Engineer: The target is the bacterial ferric uptake regulation protein: MKKRGEIMQAEVLAILRRRGTPMSAYEVLGQLRDDNPQLAPPTIYRALAALTERGGVHRLESLNAFIACKSDSHRDASILSICDDCGEVEEFVSPDLLKALSSIAGQSGFAPTRHVIEVHGQCASCGSARDQA

The starting minibinder is: NKNKEKPLILIKLINDKEGEEKKLLIFMYKSGRIDIKTPDGEIYTLTKEELKGYDDLIRVMKIELRKKEKKRNQ

Predicted structure:
Amino acid sequence: MKKRGEIMQAEVLAILRRRGTPMSAYEVLGQLRDDNPQLAPPTIYRALAALTERGGVHRLESLNAFIACKSDSHRDASILSICDDCGEVEEFVSPDLLKALSSIAGQSGFAPTRHVIEVHGQCASCGSARDQA
Amino acid sequence: NKNKEKPLILIKLINDKEGEEKKLLIFMYKSGRIDIKTPDGEIYTLTKEELKGYDDLIRVMKIELRKKEKKRNQ
């Protein structure tokens, strides 16, 4: 019983990693219900909250969705470049951004332990189709 | 009637060291406006003087937008 939460977190994380695009809690629940049709929504919300708290998952404020962390370091800022048309996400790190954010945080008196950056735009596929029209 | 402008970049700075999560949100807009939402829920827009301290952040944002533009044209 006490290990059920850890198993659920691992399953949720696996779904998010395999998908590679942002998923709402509802979408995650739908996939898990393929194997467990009676799975309750609060179980998923708890798993996502726990994963977000420990840094395994990013909660995307702009999309009300979740994506698995690809960075292996808690100190690196994860930049999430999100296609507004298809939802494709590219994750990368910018040392210049980290430096700029550290300076700003120091001035404000806020001492962050983690950073998540969401950048909105279009991927090459979606942008090329639009430009050809 | 709410603001129709949406942020181009949303930055979430998180401190979860004290057993509860505190967040500071930075909203960067296409117009060049930057809004801050503090952990207490206050929202304010940076003055022109305060924007000078964000020059490196603005530069990185422009680089990221150019990368997306290049990918789109390939």
């Amino acid at each position: 019983m006490k290990k059920r939460g850890e198993i659920m977190q691992a399953e949720v994380l696996a779904i998010l990693r395999r998908r590679g695009t942002p998923m709402s809690a509802y979408e995650v629940l739908g996939q898990l219900r393929d194997d467990n049709p009676q799975l309750a929504p609060p179980t998923i919300y708890r798993a996502l909250a726990a994963l977000t708290e420990r840094g395994g998952v990013h909660r995307l404020e702009s999309l009300n969705a979740f994506i698995a962390c690809k960075s292996d370091s808690h100190r690196d800022a994860s930049i999430l470049s999100i296609c507004d048309d298809c939802g494709e996400v590219e994750e990368f790190v910018s040392p210049d951004l980290l430096k700029a954010l550290s300076s700003i945080a120091g001035q404000s008196g806020f001492a962050p332990t983690r950073h998540v950056i969401e950048v909105h735009g279009q991927c090459a596929s979606c942008g090329s189709a639009r430009d050809q029209a | 009637n709410k603001n129709k402008e949406k942020p181009l970049i949303l930055i979430k700075l998180i401190n979860d060291k004290e057993g509860e999560e505190k967040k500071l949100l930075i909203f960067m807009y296409k117009s060049g406006r930057i809004d801050i939402k503090t952990p207490d829920g206050e929202i304010y827009t940076l003055t022109k003087e305060e924007l000078k301290g964000y020059d490196d952040l603005i530069r990185v944002m422009k680089i990221e937008l150019r990368k997306k533009e290049k990918k789109r044209n390939q």

Analyst: All structures and binding outcomes here are computed predictions, not measurements.

Engineer: For the first trial, explain whether the binder gains or loses affinity with p.Leu10His + p.Leu24Tyr + p.Lys68Ile.

Analyst: It gains predicted affinity and becomes the parent sequence. On the binder's helix, Ile68 trades lysine's hydrogen bond to target Ser81 for packing against Ser81, Phe92 and Val119, a largely nonpolar patch that plausibly suits it. On the second strand, Tyr24 keeps target Phe110 and adds Ser108. On the first, His10 loses packing against target Glu61 and Glu118. No substitution can be credited alone.

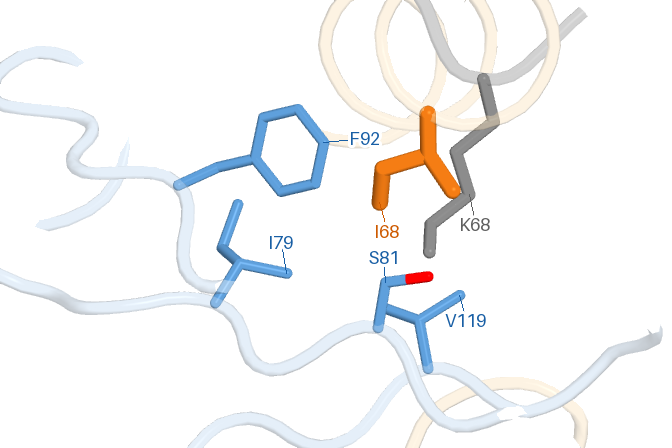
The p.Lys68Ile site, with the old side chain gray, the new one orange, and target Ile79, Ser81, Phe92 and Val119 blue. Dashes in these pictures mark polar contacts in a single prediction; some don't hold up in repeat predictions, and the text doesn't count them.

Engineer: Does p.Asp56His + p.Leu65Val leave binding intact?

Analyst: Yes, predicted binding is essentially untouched, and the parent sequence stays. In the helix, His56 makes fuller contact with target Ala100, while the shorter Val65 nearly loses target Val119. These changes may be minor or may cancel.

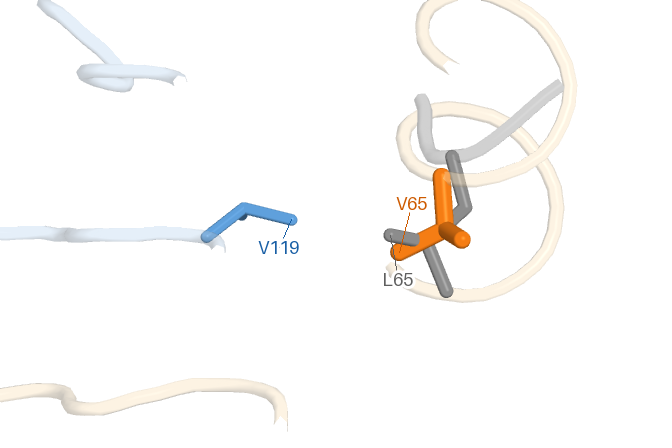
The p.Leu65Val substitution beside target Val119.

Engineer: Evaluate the effect of p.Tyr24Gln + p.Lys71Arg + p.Arg72Tyr on affinity.

Analyst: Predicted affinity decreases, so the set is dropped. Binder Arg72, in the helix, hydrogen-bonds to target Ser81 and the Val119 backbone; tyrosine gives up those bonds and rests against target Glu90, Cys123 and Ala124. Binder Gln24 loses target Ser108, while Arg71 preserves the salt bridge to target Glu90. Either loss could contribute.

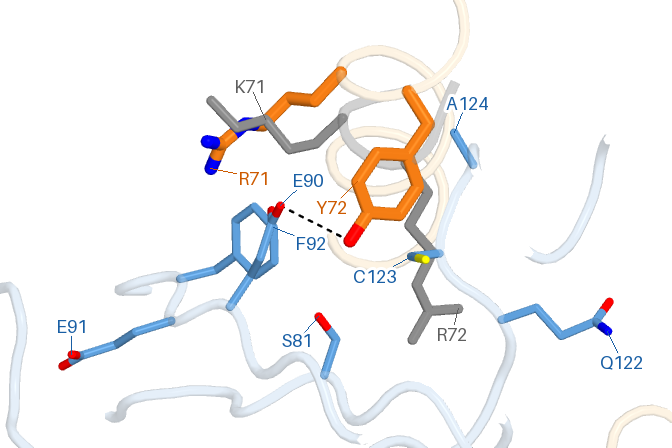
The p.Lys71Arg + p.Arg72Tyr substitutions near target Ser81, Glu90, Phe92, Cys123 and Ala124.

Engineer: Classify p.His10Ile + p.Glu21Thr + p.Arg72Lys as affinity-enhancing, affinity-reducing or neutral.

Analyst: Neutral in the prediction, and not carried forward. Binder Ile10 picks up target Ser62, loop residue Thr21 loses the salt bridge to target Arg114, and Lys72 only grazes target Ser81 and Gln122. Arginine's hydrogen bonds can apparently go without a net cost here, where the positive charge remains.

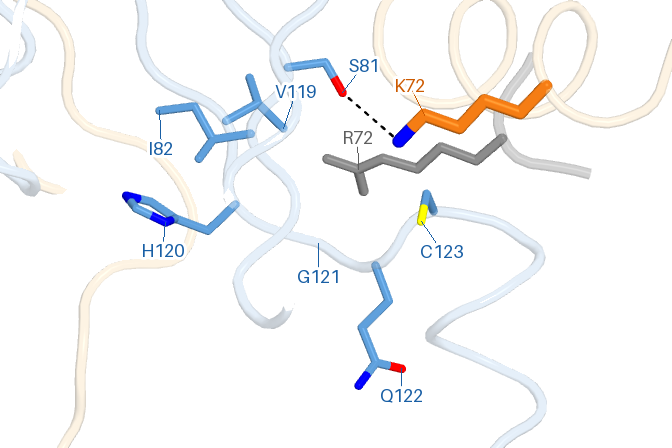
The p.Arg72Lys substitution near target Ser81, Val119 and Gln122.

Engineer: Does p.Leu8Phe give better affinity than the parent sequence has?

Analyst: No, modelled affinity is about equal, so Leu8 stays. Either residue pairs the binder's first strand with target His120 through a backbone hydrogen bond, which probably makes the side chain secondary.

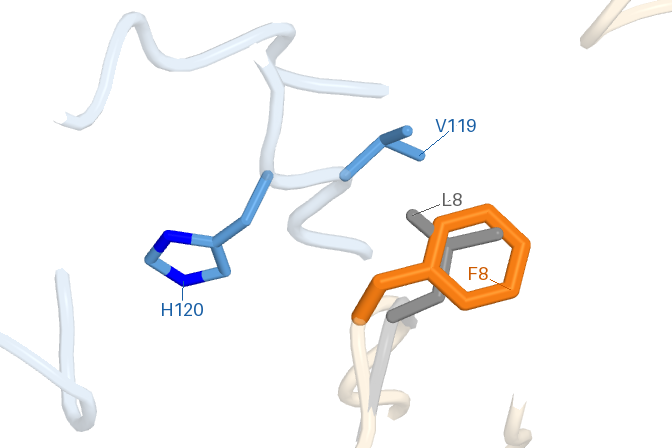
The p.Leu8Phe substitution beside target Val119 and His120.

Engineer: Does the p.Lys22Tyr variant gain or lose affinity?

Analyst: Neither; predicted affinity is conserved, and the parent sequence stands. At this loop position, lysine and tyrosine both lie against target Phe110, so the ring seems to add little.

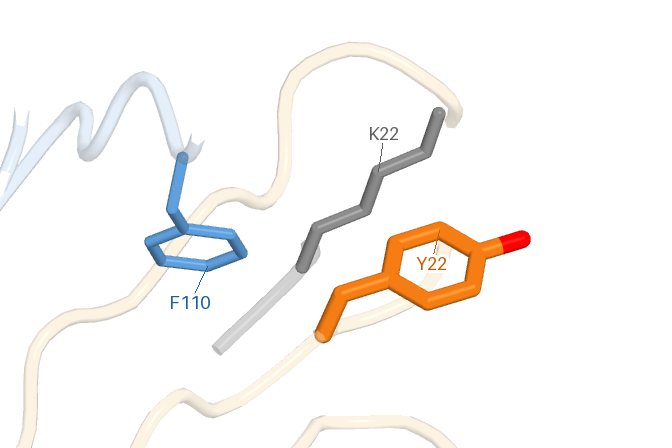
The p.Lys22Tyr substitution beside target Phe110.

Engineer: Is binding intact after p.Gly53Lys + p.Tyr54Phe?

Analyst: Yes, computed binding is essentially unchanged, and neither is kept. Helix position 53 hardly reaches the target with either residue. Binder Phe54 covers target Ile104 as tyrosine does, suggesting that the hydroxyl is dispensable.

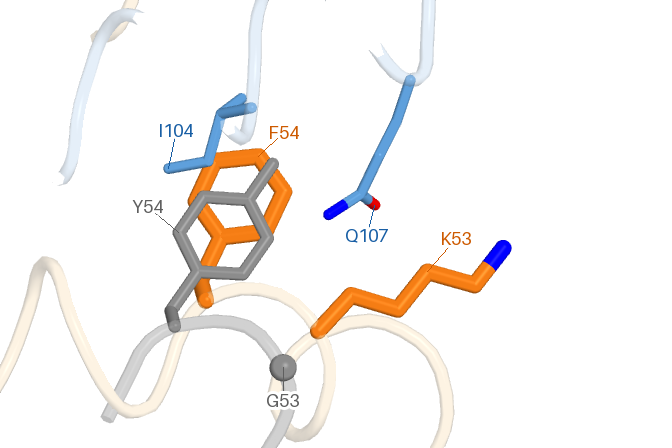
The p.Gly53Lys + p.Tyr54Phe substitutions near target Ile104 and Gln107.

Engineer: What effect does p.His10Leu + p.Ile14Arg have on affinity?

Analyst: Predicted affinity increases, making this the parent sequence. The binder's restored Leu10 packs against target Glu61 and Ser62. Along the same strand, Arg14 keeps the backbone pairing with target Thr113 and Arg114, but brings its charge close to that arginine, which also loses its salt bridge to binder Glu21. Leucine's packing may help, though these mixed contacts do not fully explain the gain.

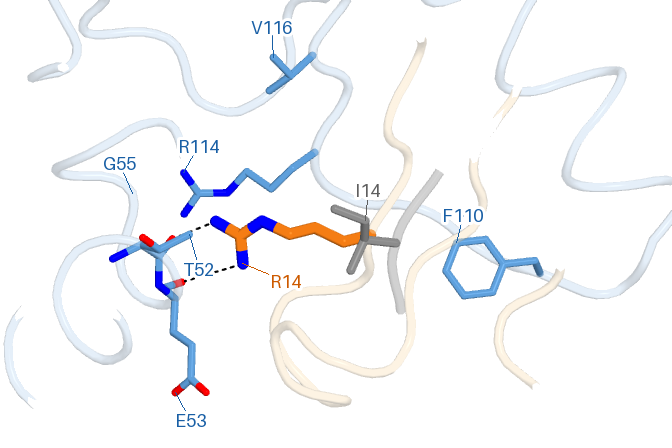
The p.Ile14Arg substitution near target Glu53, Arg114 and Val116.

Engineer: Is p.Asp16Trp affinity-enhancing, affinity-reducing or neutral?

Analyst: Strongly affinity-reducing in the prediction, so Asp16 stays. This binder loop residue hydrogen-bonds to target Thr113 and forms a salt bridge with Arg114. Tryptophan lies against target Thr52 and Glu53 instead, which apparently cannot replace the small carboxylate's polar bonds.

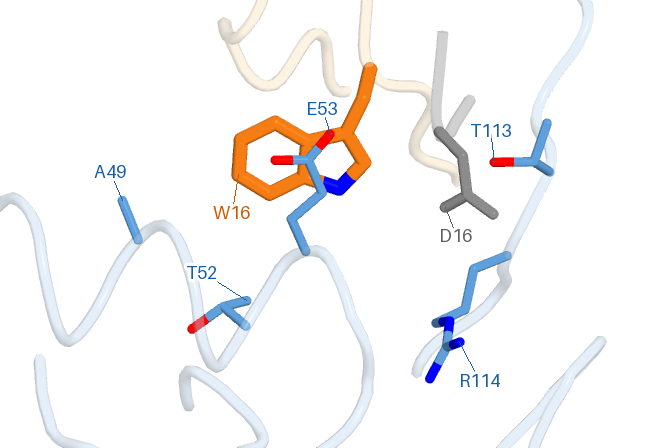
The p.Asp16Trp substitution with target Thr52, Glu53, Thr113 and Arg114.

Engineer: Does p.Lys12Thr give better affinity than the parent sequence?

Analyst: Yes, better predicted affinity, and it is carried forward. Binder Thr12 retains the backbone pairing with target Val116 and packing against Glu61, but loses the Glu61 salt bridge and a hydrogen bond to the target's Arg59 backbone. Binder Asp16 gains contact with target Glu53. The contacts offer no clear explanation; threonine's preference for strands may contribute.

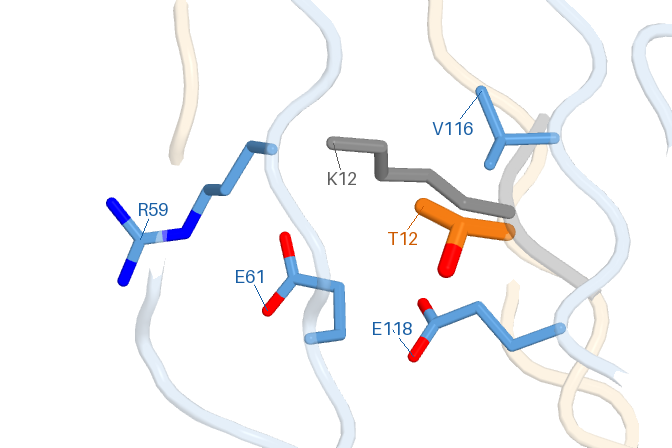
The p.Lys12Thr substitution near target Arg59, Glu61 and Val116.

Engineer: Explain whether p.Leu57Tyr gains or loses affinity.

Analyst: It loses a great deal of predicted affinity and is dropped. Binder Leu57 sits against Ala100, Leu101 and Ile104 on a target helix. Tyrosine also reaches target Leu97, but binder Met61 loses target Ile117 and binder Glu64 loses target Ile79. The larger ring may disturb how the binder's helix seats.

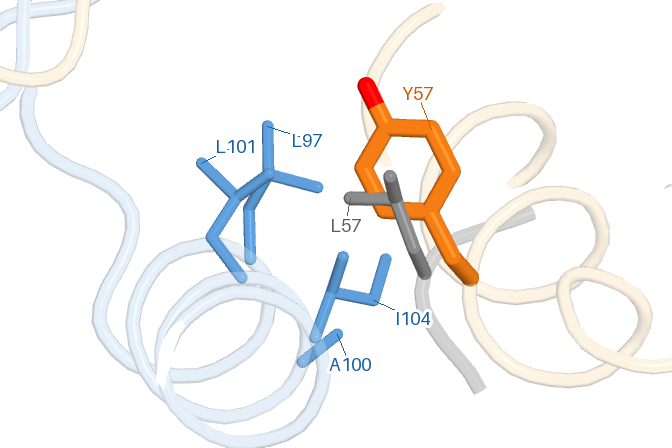
The p.Leu57Tyr substitution among target Leu97, Ala100, Leu101 and Ile104.

Engineer: Does p.Leu10Gly + p.Leu57Arg leave binding intact?

Analyst: No, it severely impairs predicted binding, and the parent sequence stays. Binder Gly10 keeps its backbone bond but has no side chain to cover target Glu61 and Ser62. Binder Arg57 hydrogen-bonds to target Ser103 while leaving Ala100 and Leu101. A more flexible strand and a charge at a nonpolar patch could both hurt.

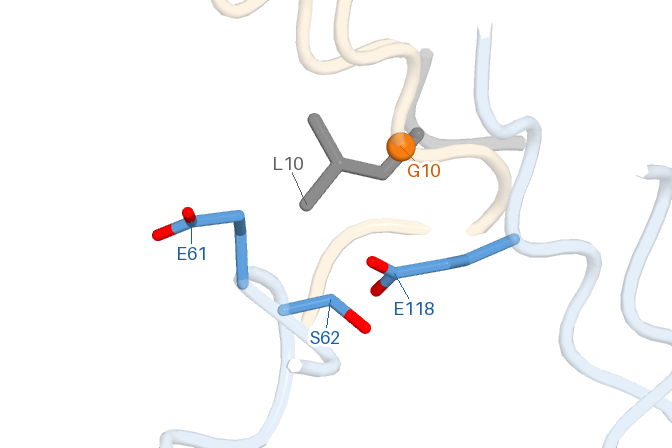
The p.Leu10Gly substitution near target Glu61, Ser62 and Glu118.

Engineer: Evaluate the effect of p.Thr12Tyr + p.Tyr54Lys.

Analyst: Modelled affinity decreases sharply, so neither is kept. Binder Tyr12 adds packing against target Val116 and Glu118, while nearby binder Leu10 loses target Glu61. Binder Lys54 still touches target Ile104. Crowding on the strand or losing the helix's aromatic ring might be responsible, but this trial cannot separate them.

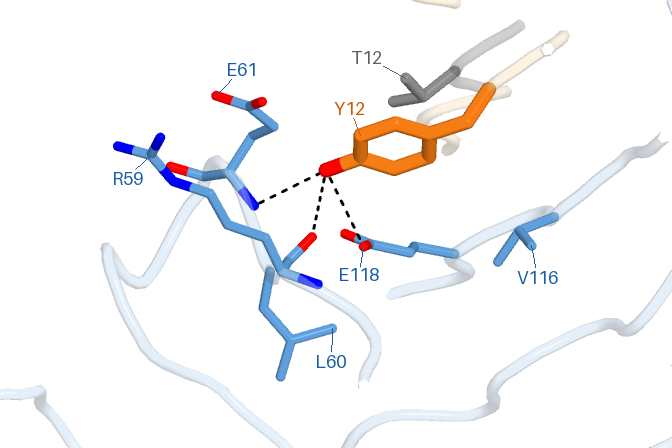
The p.Thr12Tyr substitution near target Glu61, Val116 and Glu118.

Engineer: How would you classify p.Asn15Leu + p.Asp16Lys + p.Arg72Ile?

Analyst: As strongly affinity-reducing by prediction; the parent sequence stands. Binder Leu15 trades a hydrogen bond to the target's Ala111 backbone for more packing. Binder Lys16 reverses the charge and loses the salt bridge to target Arg114, and Ile72 retains only contact with target Ala124. The loss fits the earlier result at position 16, though all three may contribute.

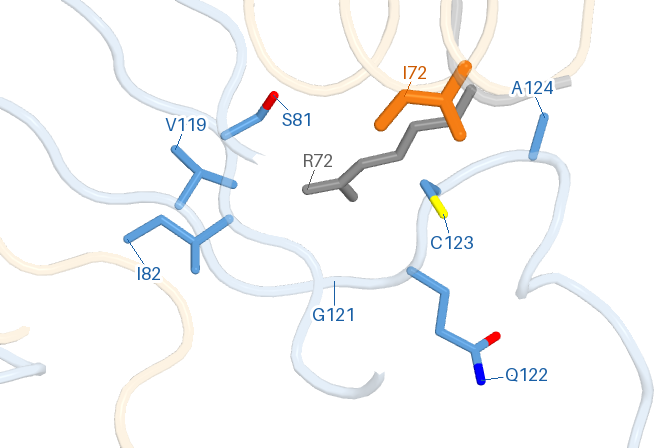
The p.Arg72Ile substitution near target Ser81, Val119 and Ala124.

Engineer: Does p.Leu65Tyr + p.Arg72Val give better affinity than the parent sequence?

Analyst: No, poorer predicted affinity, so it is dropped. Binder Tyr65 still meets target Val119, but Val72 exchanges arginine's hydrogen bonds for contact with target Cys123, and binder Lys71 loses packing against target Glu90. The lost polar contacts and charge may matter, as may the added bulk at 65.

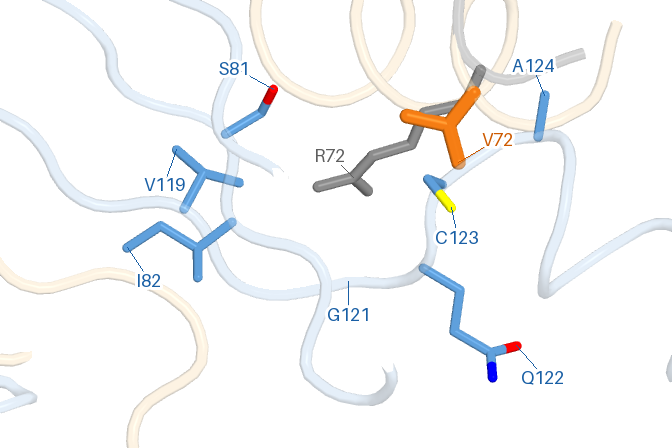
The p.Arg72Val substitution near target Ser81, Val119 and Cys123.

Engineer: Does p.Pro7Ser + p.Leu10Asn + p.Leu57Tyr gain or lose affinity?

Analyst: It loses predicted affinity heavily and is not kept. The variant cannot be placed reliably on the target, so its contacts are unknown. In the parent sequence, loop residue Pro7 only brushes target His120, whereas both leucines pack into the interface. Tyrosine at 57 is already costly alone, making it a likely contributor.

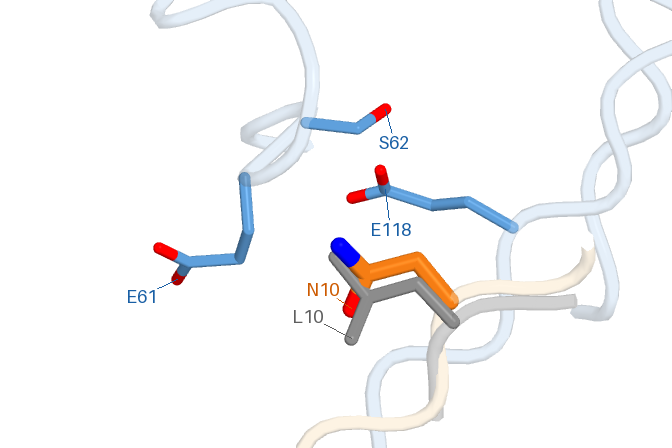
The p.Leu10Asn substitution with target Glu61, Ser62 and Glu118.

Engineer: Which design ranks best overall?

Analyst: The one carrying p.Lys12Thr + p.Ile14Arg + p.Leu24Tyr + p.Lys68Ile, with Leu10 as at the start. Its predicted binding is far better than the starting design's, and its interface is confidently modelled: NKNKEKPLILITLRNDKEGEEKKYLIFMYKSGRIDIKTPDGEIYTLTKEELKGYDDLIRVMKIELRKIEKKRNQ

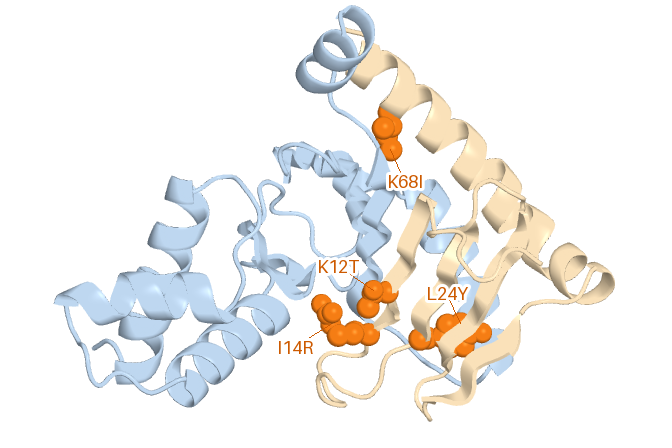
The whole final complex, with the target pale blue, the binder pale orange and side chains that differ from the start as orange spheres.

Engineer: What does this target want from a binder?

Analyst: The predictions favor a strand whose positions 8, 10, 12 and 14 pair with the target backbone from His120 to Thr113. Between them, binder Ile9, Ile11 and Leu13 cover nonpolar target residues including Val119, Ile117, Leu101 and Phe110. Leucine suits position 10 and threonine suits 12. Binder Arg14 forms a salt bridge with target Glu61 in the final model, though its own contribution is never isolated. In the following loop, Asp16 is favored against target Thr113 and Arg114, while binder Tyr24 rests on target Phe110.

On the binder's helix, they favor leucine at 57 and probably an aromatic ring at 54, both against target Ile104. Binder Ile68 beside target Val119, a positive residue at 71 facing target Glu90, and arginine or lysine at 72 also fit, on evidence from combined substitutions. The clearest things to avoid are tryptophan at 16 and tyrosine at 57. Positive charges at 16, 54 or 57 and uncharged replacements at 72 are also suspect, since they appear only in variants with poorer predicted binding.